Client: My target is a bacterial DUF1508 domain-containing protein: MENPKFELYKSSANSQYYFRLKAVNGKITLSSEGYIAKQSCKDGIASVKQNAPDEQRFERRQNNGSYTFVLKARNGEIIGRSQSYTSPASRDTGIDSVKEDAPNATVDDLC

The starting nanobody, numbered sequentially rather than by an antibody scheme, is: QVQLQESGGGLVQPGGSLRLSCAASGTILSEFFSGWYRQAPGKERELVASIDPDGNADYAESVEGRFTISRDNVKNTLYLQMNSLKPEDTAMYYCRDEHHDSWGQGTQVTVSS

Backbone model:
Amino acid sequence: MENPKFELYKSSANSQYYFRLKAVNGKITLSSEGYIAKQSCKDGIASVKQNAPDEQRFERRQNNGSYTFVLKARNGEIIGRSQSYTSPASRDTGIDSVKEDAPNATVDDLC
Amino acid sequence: QVQLQESGGGLVQPGGSLRLSCAASGTILSEFFSGWYRQAPGKERELVASIDPDGNADYAESVEGRFTISRDNVKNTLYLQMNSLKPEDTAMYYCRDEHHDSWGQGTQVTVSS
């Protein structure tokens, strides 16, 4: 049985490091900005794990005909972004998935 | 610099089909989410379909079952196959790279008898 996981990878497009959180069903529920240093990306994963249980760290957004959310650290810094959803219900399901999965997800280093 | 070039729009009769293409450079589509949006005259832009790096797709309710998003990773090109077209599908269609928040210039789809 697969567990939820972070995938840590280096983009071939710009050589920066990224993480993404995958649910058990393989859907990506949270994605990072690019990091120049791999360790900074690992620190970003740790920050997501710490902040994801707190509902107050999620900010719901609606832009450009789609529904999204961001996850913030205590200082207000955005540490992860959702995909664009077609409905508020599917976005809210995505938030629930991040809250449930992130704290205990393993890290798969694909670099 | 991310560049997205849509093509494949045109005039079609109701019930017809079109296939839109979006050629990308400056990004690798298989690494990020991308999608098709549309904007009809006088209306807000709306997300029509999205696809993730693994090829999982989601659709707006209004097009589900009629439209199919896909990606060719070799050509770095995003597609939208539009079947059973209706006059309500008339709009400018845009390709978007979600990570870079980059948009193409759009391609017009007009469905009329």
């Amino acid at each position: 049985m697969e567990n939820p996981k972070f995938e840590l990878y280096k983009s071939s497009a710009n050589s920066q490091y990224y993480f993404r959180l995958k649910a058990v069903n393989g859907k990506i529920t949270l994605s990072s900005e690019g990091y120049i240093a791999k360790q900074s990306c690992k620190d970003g994963i740790a920050s997501v794990k710490q902040n994801a249980p707190d509902e107050q760290r999620f900010e719901r957004r609606q832009n450009n005909g789609s529904y999204t959310f961001v996850l913030k650290a205590r200082n207000g810094e955005i540490i992860g972004r959702s995909q664009s959803y077609t409905s508020p219900a599917s976005r809210d399901t995505g938030i629930d998935s991040v809250k449930e999965d992130a704290p205990n997800a393993t890290v798969d280093d694909l670099c | 610099q991310v560049q997205l070039q849509e093509s494949g729009g045109g005039l079609v009769q109701p019930g017809g089909s079109l296939r839109l293409s979006c050629a990308a450079s400056g990004t690798i589509l298989s690494e990020f989410f991308s999608g098709w949006y549309r904007q009809a005259p006088g209306k807000e832009r709306e997300l029509v379909a999205s696809i993730d790096p693994d090829g999982n797709a989601d659709y707006a309710e209004s097009v589900e079952g009629r439209f199919t998003i896909s990606r060719d990773n070799v050509k770095n090109t995003l597609y939208l196959q539009m079947n059973s077209l209706k006059p309500e599908d008339t709009a400018m269609y845009y390709c978007r790279d979600e990570h870079h928040d980059s948009w193409g210039q759009g391609t017009q789809v007009t469905v009329s008898s």

How does it sit?

Consultant: In CDR1, Glu31 hydrogen-bonds to target Tyr9, Ser11 and Ser12, Phe32 rests on target Tyr18, and Phe33 on target Ile28 and Gln83. CDR2 forms salt bridges with target Lys22 and Lys27, CDR3 reaches target Tyr18 and Ser84, and the framework lies along target loops around Gly65 and Ser84. All structures and binding changes here are computed, with none confirmed by measurement.

Client: What happens with T27I and E31Y in CDR1?

Consultant: Predicted affinity is much lower, and no reliable pose emerges. Binder Thr27 has no steady contact to lose, so the loss of Glu31's hydrogen bonds is the likelier cause, though the edits are not separated.

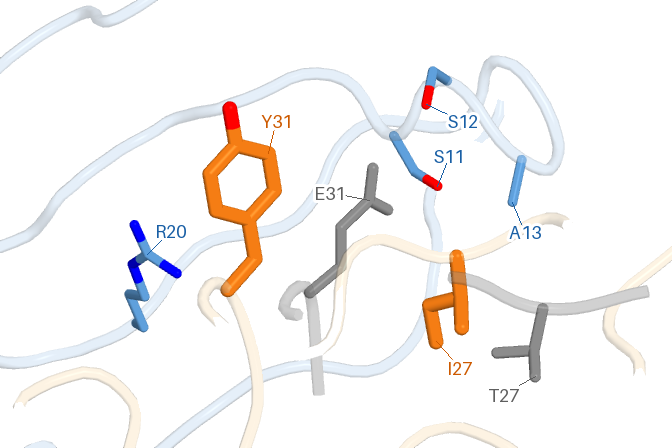
E31Y and T27I near target Ser11, Ser12 and Arg20, with old side chains gray, new ones orange and target residues blue. These views use one predicted model apiece and draw its polar contacts as dashes; the text follows the consensus of the predictions, so the two can differ.

Client: And E31Q with R96W?

Consultant: This mutant has far lower predicted affinity and no dependable pose. Glutamine keeps Glu31's shape but drops its charge, while tryptophan adds bulk where CDR3's Arg96 grazes target Asn64, Ser66 and Ser84. Either could be responsible.

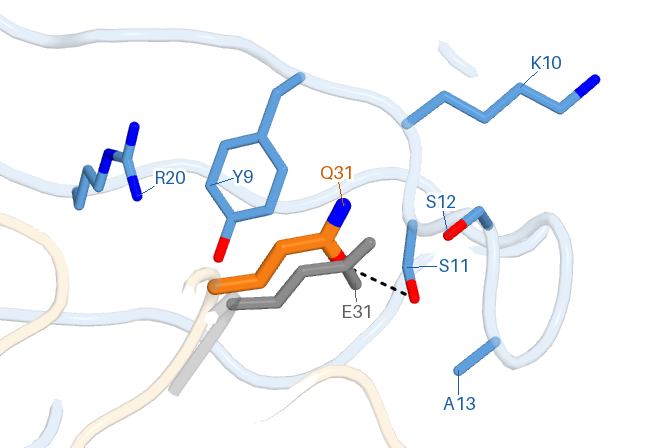
E31Q beside target Tyr9, Ser11, Ser12 and Arg20.

Client: What about T27F alone?

Consultant: Predicted affinity is much lower. The new ring only brushes target Ala13. Binder Glu31 gains contact with target Tyr9, but hydrogen bonds from Glu31 to target Ser12 and from binder His99 to target Tyr18 disappear. Bulk here may unsettle neighboring contacts.

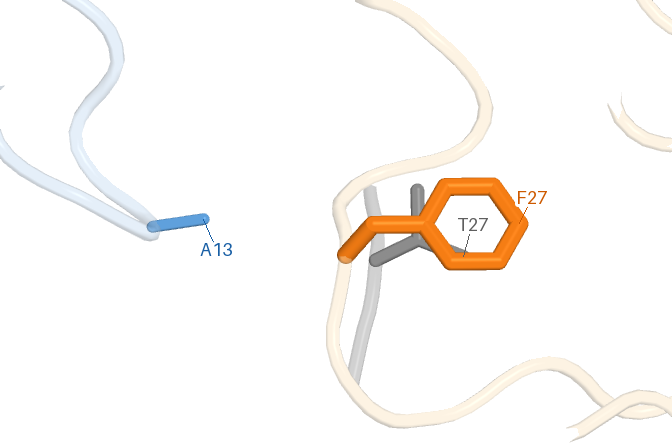
T27F with target Ala13.

Client: How does F32Y fare?

Consultant: It comes out far lower in predicted affinity. The tyrosine keeps Phe32's contact with target Tyr18 and adds a hydrogen bond to it, but binder Glu31 loses its backbone bond to target Tyr9 and its packing against Ser11. That rearrangement may cost more than the new bonds return.

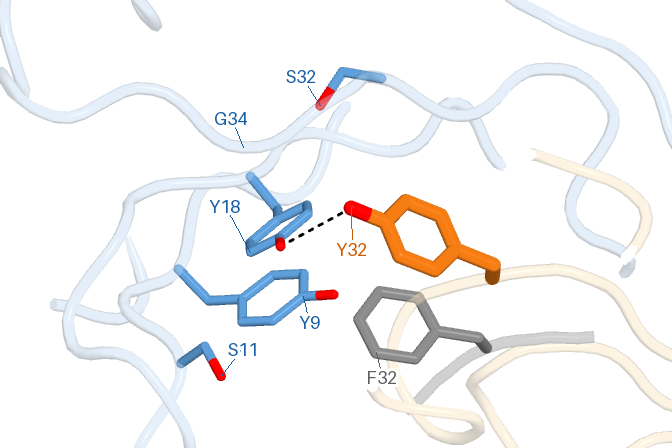
F32Y among target Tyr9, Ser11 and Tyr18.

Client: And E31S, N56M and H99Y together?

Consultant: Predicted affinity is much lower, with the pose unresolved. Serine is probably too short for Glu31's bonds, but the mutant also replaces His99, which bonds to target Tyr18, and Asn56, which skims target Gly26, so the blame is unclear.

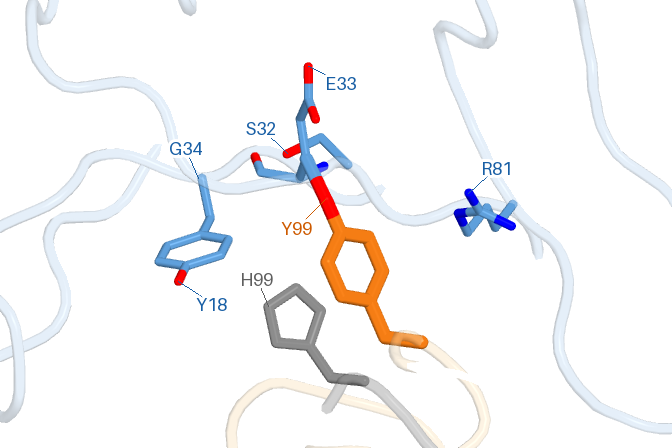
H99Y near target Tyr18, Ser32 and Arg81.

Client: What do F33W, D58E and H99M do?

Consultant: Predicted affinity is higher, and this mutant becomes the template. Trp33 keeps target Ile28 and Gln83, and its larger ring also covers Leu30, Ser31 and Ser82. The longer Glu58 retains the salt bridge to target Lys27 and adds a hydrogen bond to Gln83. Met99 lies against target Tyr18 without histidine's hydrogen bond. Binder Phe32 trades target Tyr18 for Ser31 and Arg81, and Glu31 loses one bond to target Ser12. Broader packing plausibly helps, but the edits share the credit.

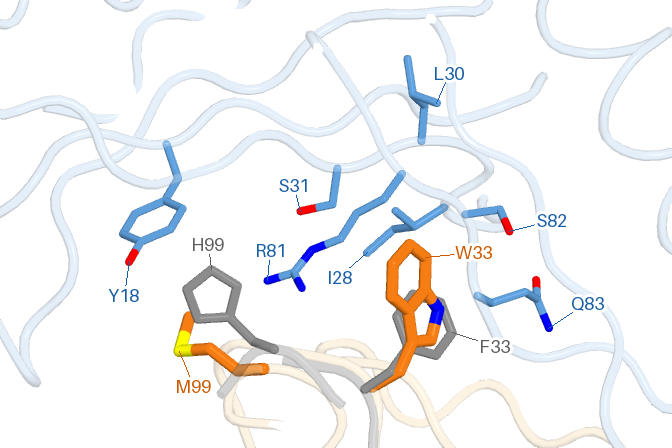
F33W and H99M with target Tyr18, Ile28, Leu30, Ser31 and Gln83.

Client: What does E31Y do alone on this template?

Consultant: It leaves predicted affinity far lower and the pose uncertain. This isolates position 31: a bulky, neutral ring apparently cannot replace the carboxylate that bonds to target Ser11 and the Ser12 backbone.

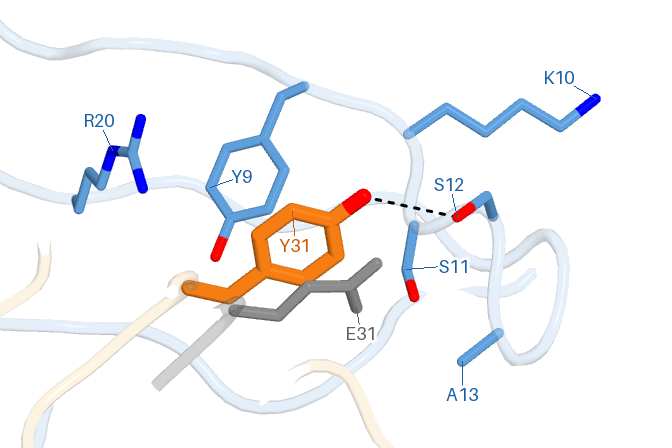
E31Y beside target Tyr9, Ser11, Ser12 and Arg20.

Client: And E31I with M99D?

Consultant: Predicted affinity is much lower, without a trustworthy pose. Isoleucine's side chain cannot hydrogen-bond as Glu31's does, and aspartate puts a charge where Met99 meets target Tyr18's ring. Both may hurt.

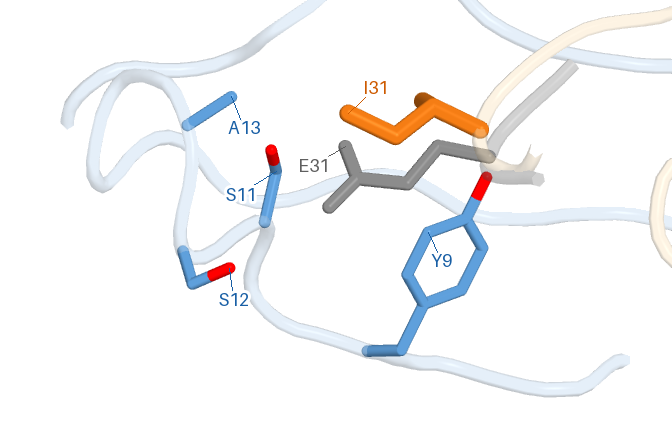
E31I near target Tyr9, Ser11 and Ser12.

Client: How about F32S, S50G and E58I?

Consultant: The mutant is far lower in predicted affinity and has no credible pose. It removes the ring lying against target Ser31 and Arg81, the acid paired with target Lys27, and a serine lightly touching target Gln83 and Ser84. Their separate costs are unknown.

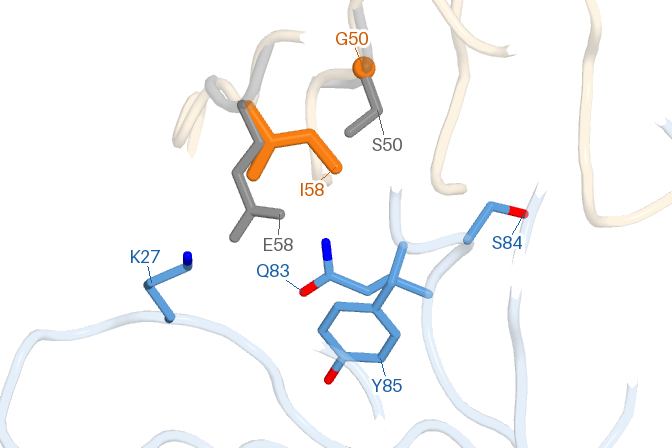
E58I and S50G, laid onto the earlier design's pose, with target Lys27, Gln83 and Ser84.

Client: And F32H, E58D and M99H?

Consultant: Predicted affinity is lower. His32 meets target Tyr18 instead of Ser31 and Arg81. Asp58 keeps the salt bridge to target Lys27 but loses Gln83, while His99 still touches target Tyr18. Trp33 remains, so it does not secure the earlier gain whatever surrounds it.

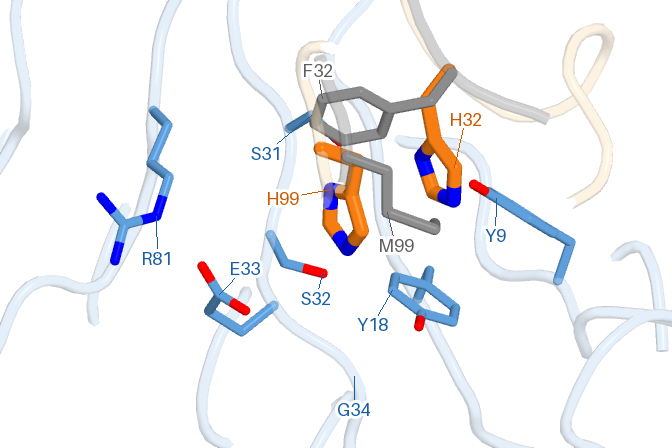
M99H and F32H near target Tyr18, Ser31 and Arg81.

Client: What comes of W33S with S50N?

Consultant: Much lower predicted affinity, and no clear pose. Serine cannot span the target surface that Trp33 covers, from Ile28 across to Gln83. That seems the main loss, although Asn50 may also fit poorly beside target Gln83 and Ser84.

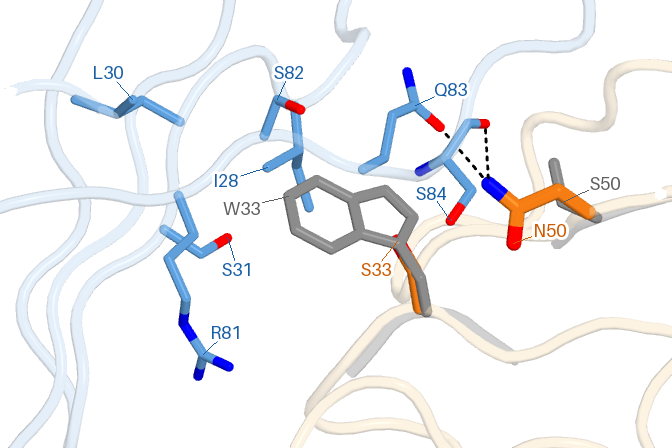
W33S and S50N with target Ile28, Leu30, Gln83 and Ser84.

Client: And E31Q, E58H and R96L?

Consultant: Predicted affinity is far lower, and the pose is unreliable. Three binder charges go at once: the acid at target Ser11, the acid paired with target Lys27, and the arginine near target Ser84. No single loss can be blamed.

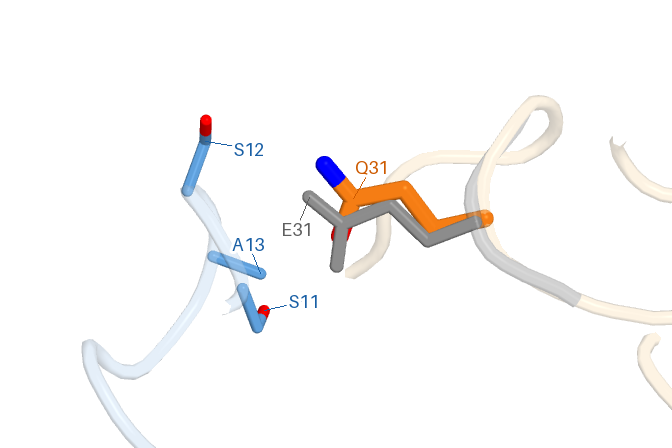
E31Q, laid onto the earlier design's pose, with target Ser11, Ser12 and Ala13.

Client: What about S50V and D52A in CDR2?

Consultant: Here predicted affinity is higher, making this the template. Val50 skims target Gln83 and Ser84 as serine did, while Ala52 gives up a faint contact with target Ile28. Binder Glu98 gains a bond to target Ser84's backbone, and binder Asp54 loses its salt bridge to target Lys22. Any benefit may be indirect, since neither edit adds a contact itself.

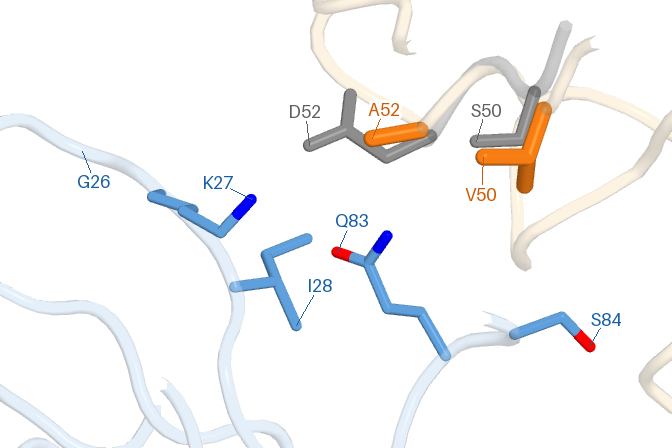
S50V and D52A near target Ile28, Gln83 and Ser84.

Client: How do W33I, Y59N and M99Q fare?

Consultant: They give much lower predicted affinity. Ile33 keeps only target Ile28 and Gln83. Gln99 stays on target Tyr18 but swaps a backbone bond to Arg81 for a bond to Ser32's backbone, and Asn59, like tyrosine, just grazes target Thr86. Binder Glu58, Arg96 and Glu98 also lose bonds to target Gln83 or Ser84, suggesting that this whole patch loosens.

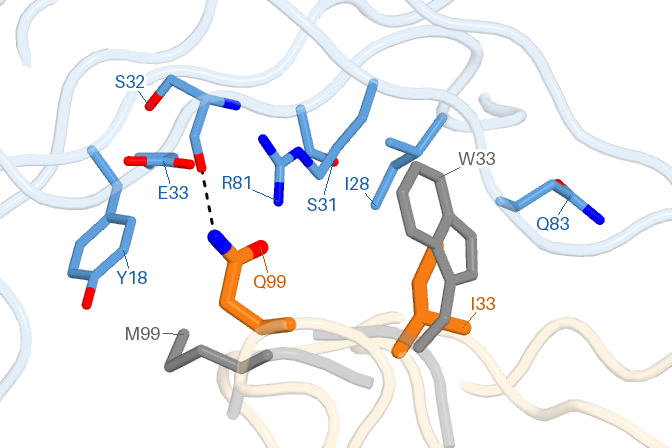
W33I and M99Q with target Tyr18, Ile28, Ser32, Arg81 and Gln83.

Client: And H100N in CDR3?

Consultant: Predicted affinity is higher, so the template takes this edit. His100 only brushes target Asn14, and asparagine makes no steady contact. Binder Glu98 gains a backbone bond to target Arg81, perhaps because the smaller side chain lets the loop settle.

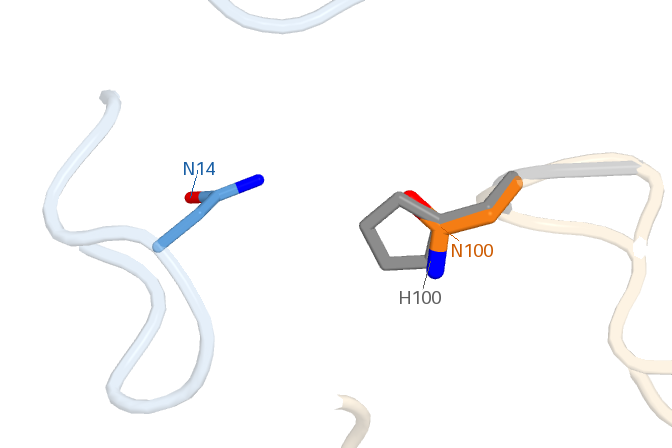
H100N with target Asn14.

Client: What about I28G with E98T?

Consultant: Predicted affinity is far lower, and the pose shifts. Glycine gives up binder Ile28's packing on target Ser12 and Ala13, hardly reaching the latter. Thr98 rests on target Gln83 but loses glutamate's bonds to Arg81 and Ser84. Binder Glu31 also changes its contacts. Weakening two anchors plausibly lets the nanobody slide.

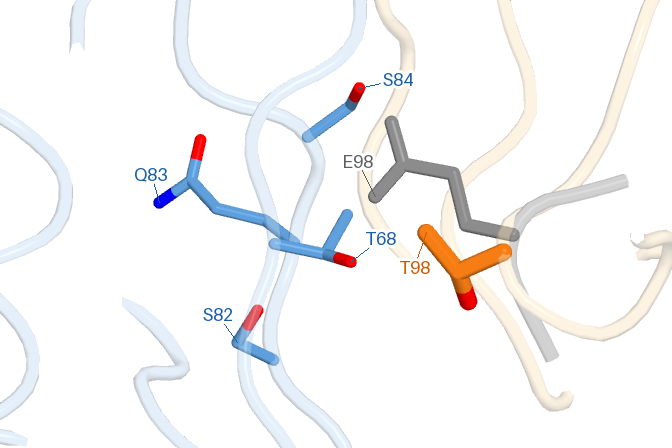
E98T near target Ser82, Gln83 and Ser84, with the old binder laid onto the new pose.

Client: Which design is best overall?

Consultant: The template carrying F33W, S50V, D52A, D58E, H99M and H100N, with a confidently modelled interface and far higher predicted affinity than the start: QVQLQESGGGLVQPGGSLRLSCAASGTILSEFWSGWYRQAPGKERELVAVIAPDGNAEYAESVEGRFTISRDNVKNTLYLQMNSLKPEDTAMYYCRDEMNDSWGQGTQVTVSS

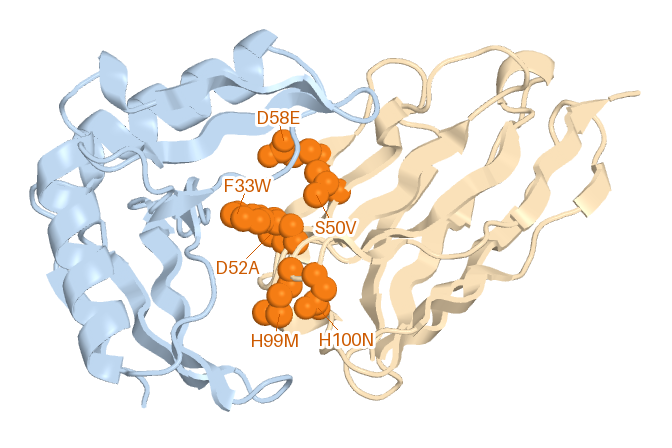
The whole final complex, target pale blue and binder pale orange, with side chains that differ from the start as orange spheres.

Client: So what does this target want from a binder?

Consultant: The predictions favor glutamate at binder position 31 for target Ser11 and Ser12, phenylalanine at 32 against target Tyr18, Ser31 and Arg81, and a broad aromatic at 33 across target Ile28, Leu30 and Gln83. They also favor a long acid at 58 for target Lys27 and Gln83, glutamate at 98 for target Ser84, methionine at 99 on target Tyr18, and isoleucine at 28 on target Ser12 and Ala13, though these preferences come from combined edits. Framework Tyr37, Arg45, Leu47 and Trp103, never varied, hold the target loops around Gly65 and Ser84.

Modest edits at the lightly contacting binder positions 50, 52 and 100 can raise predicted affinity. The predictions argue against replacing Glu31, shrinking Trp33, placing a large hydrophobic side chain at 27, or adding a hydroxyl to Phe32, even though it offers another hydrogen bond.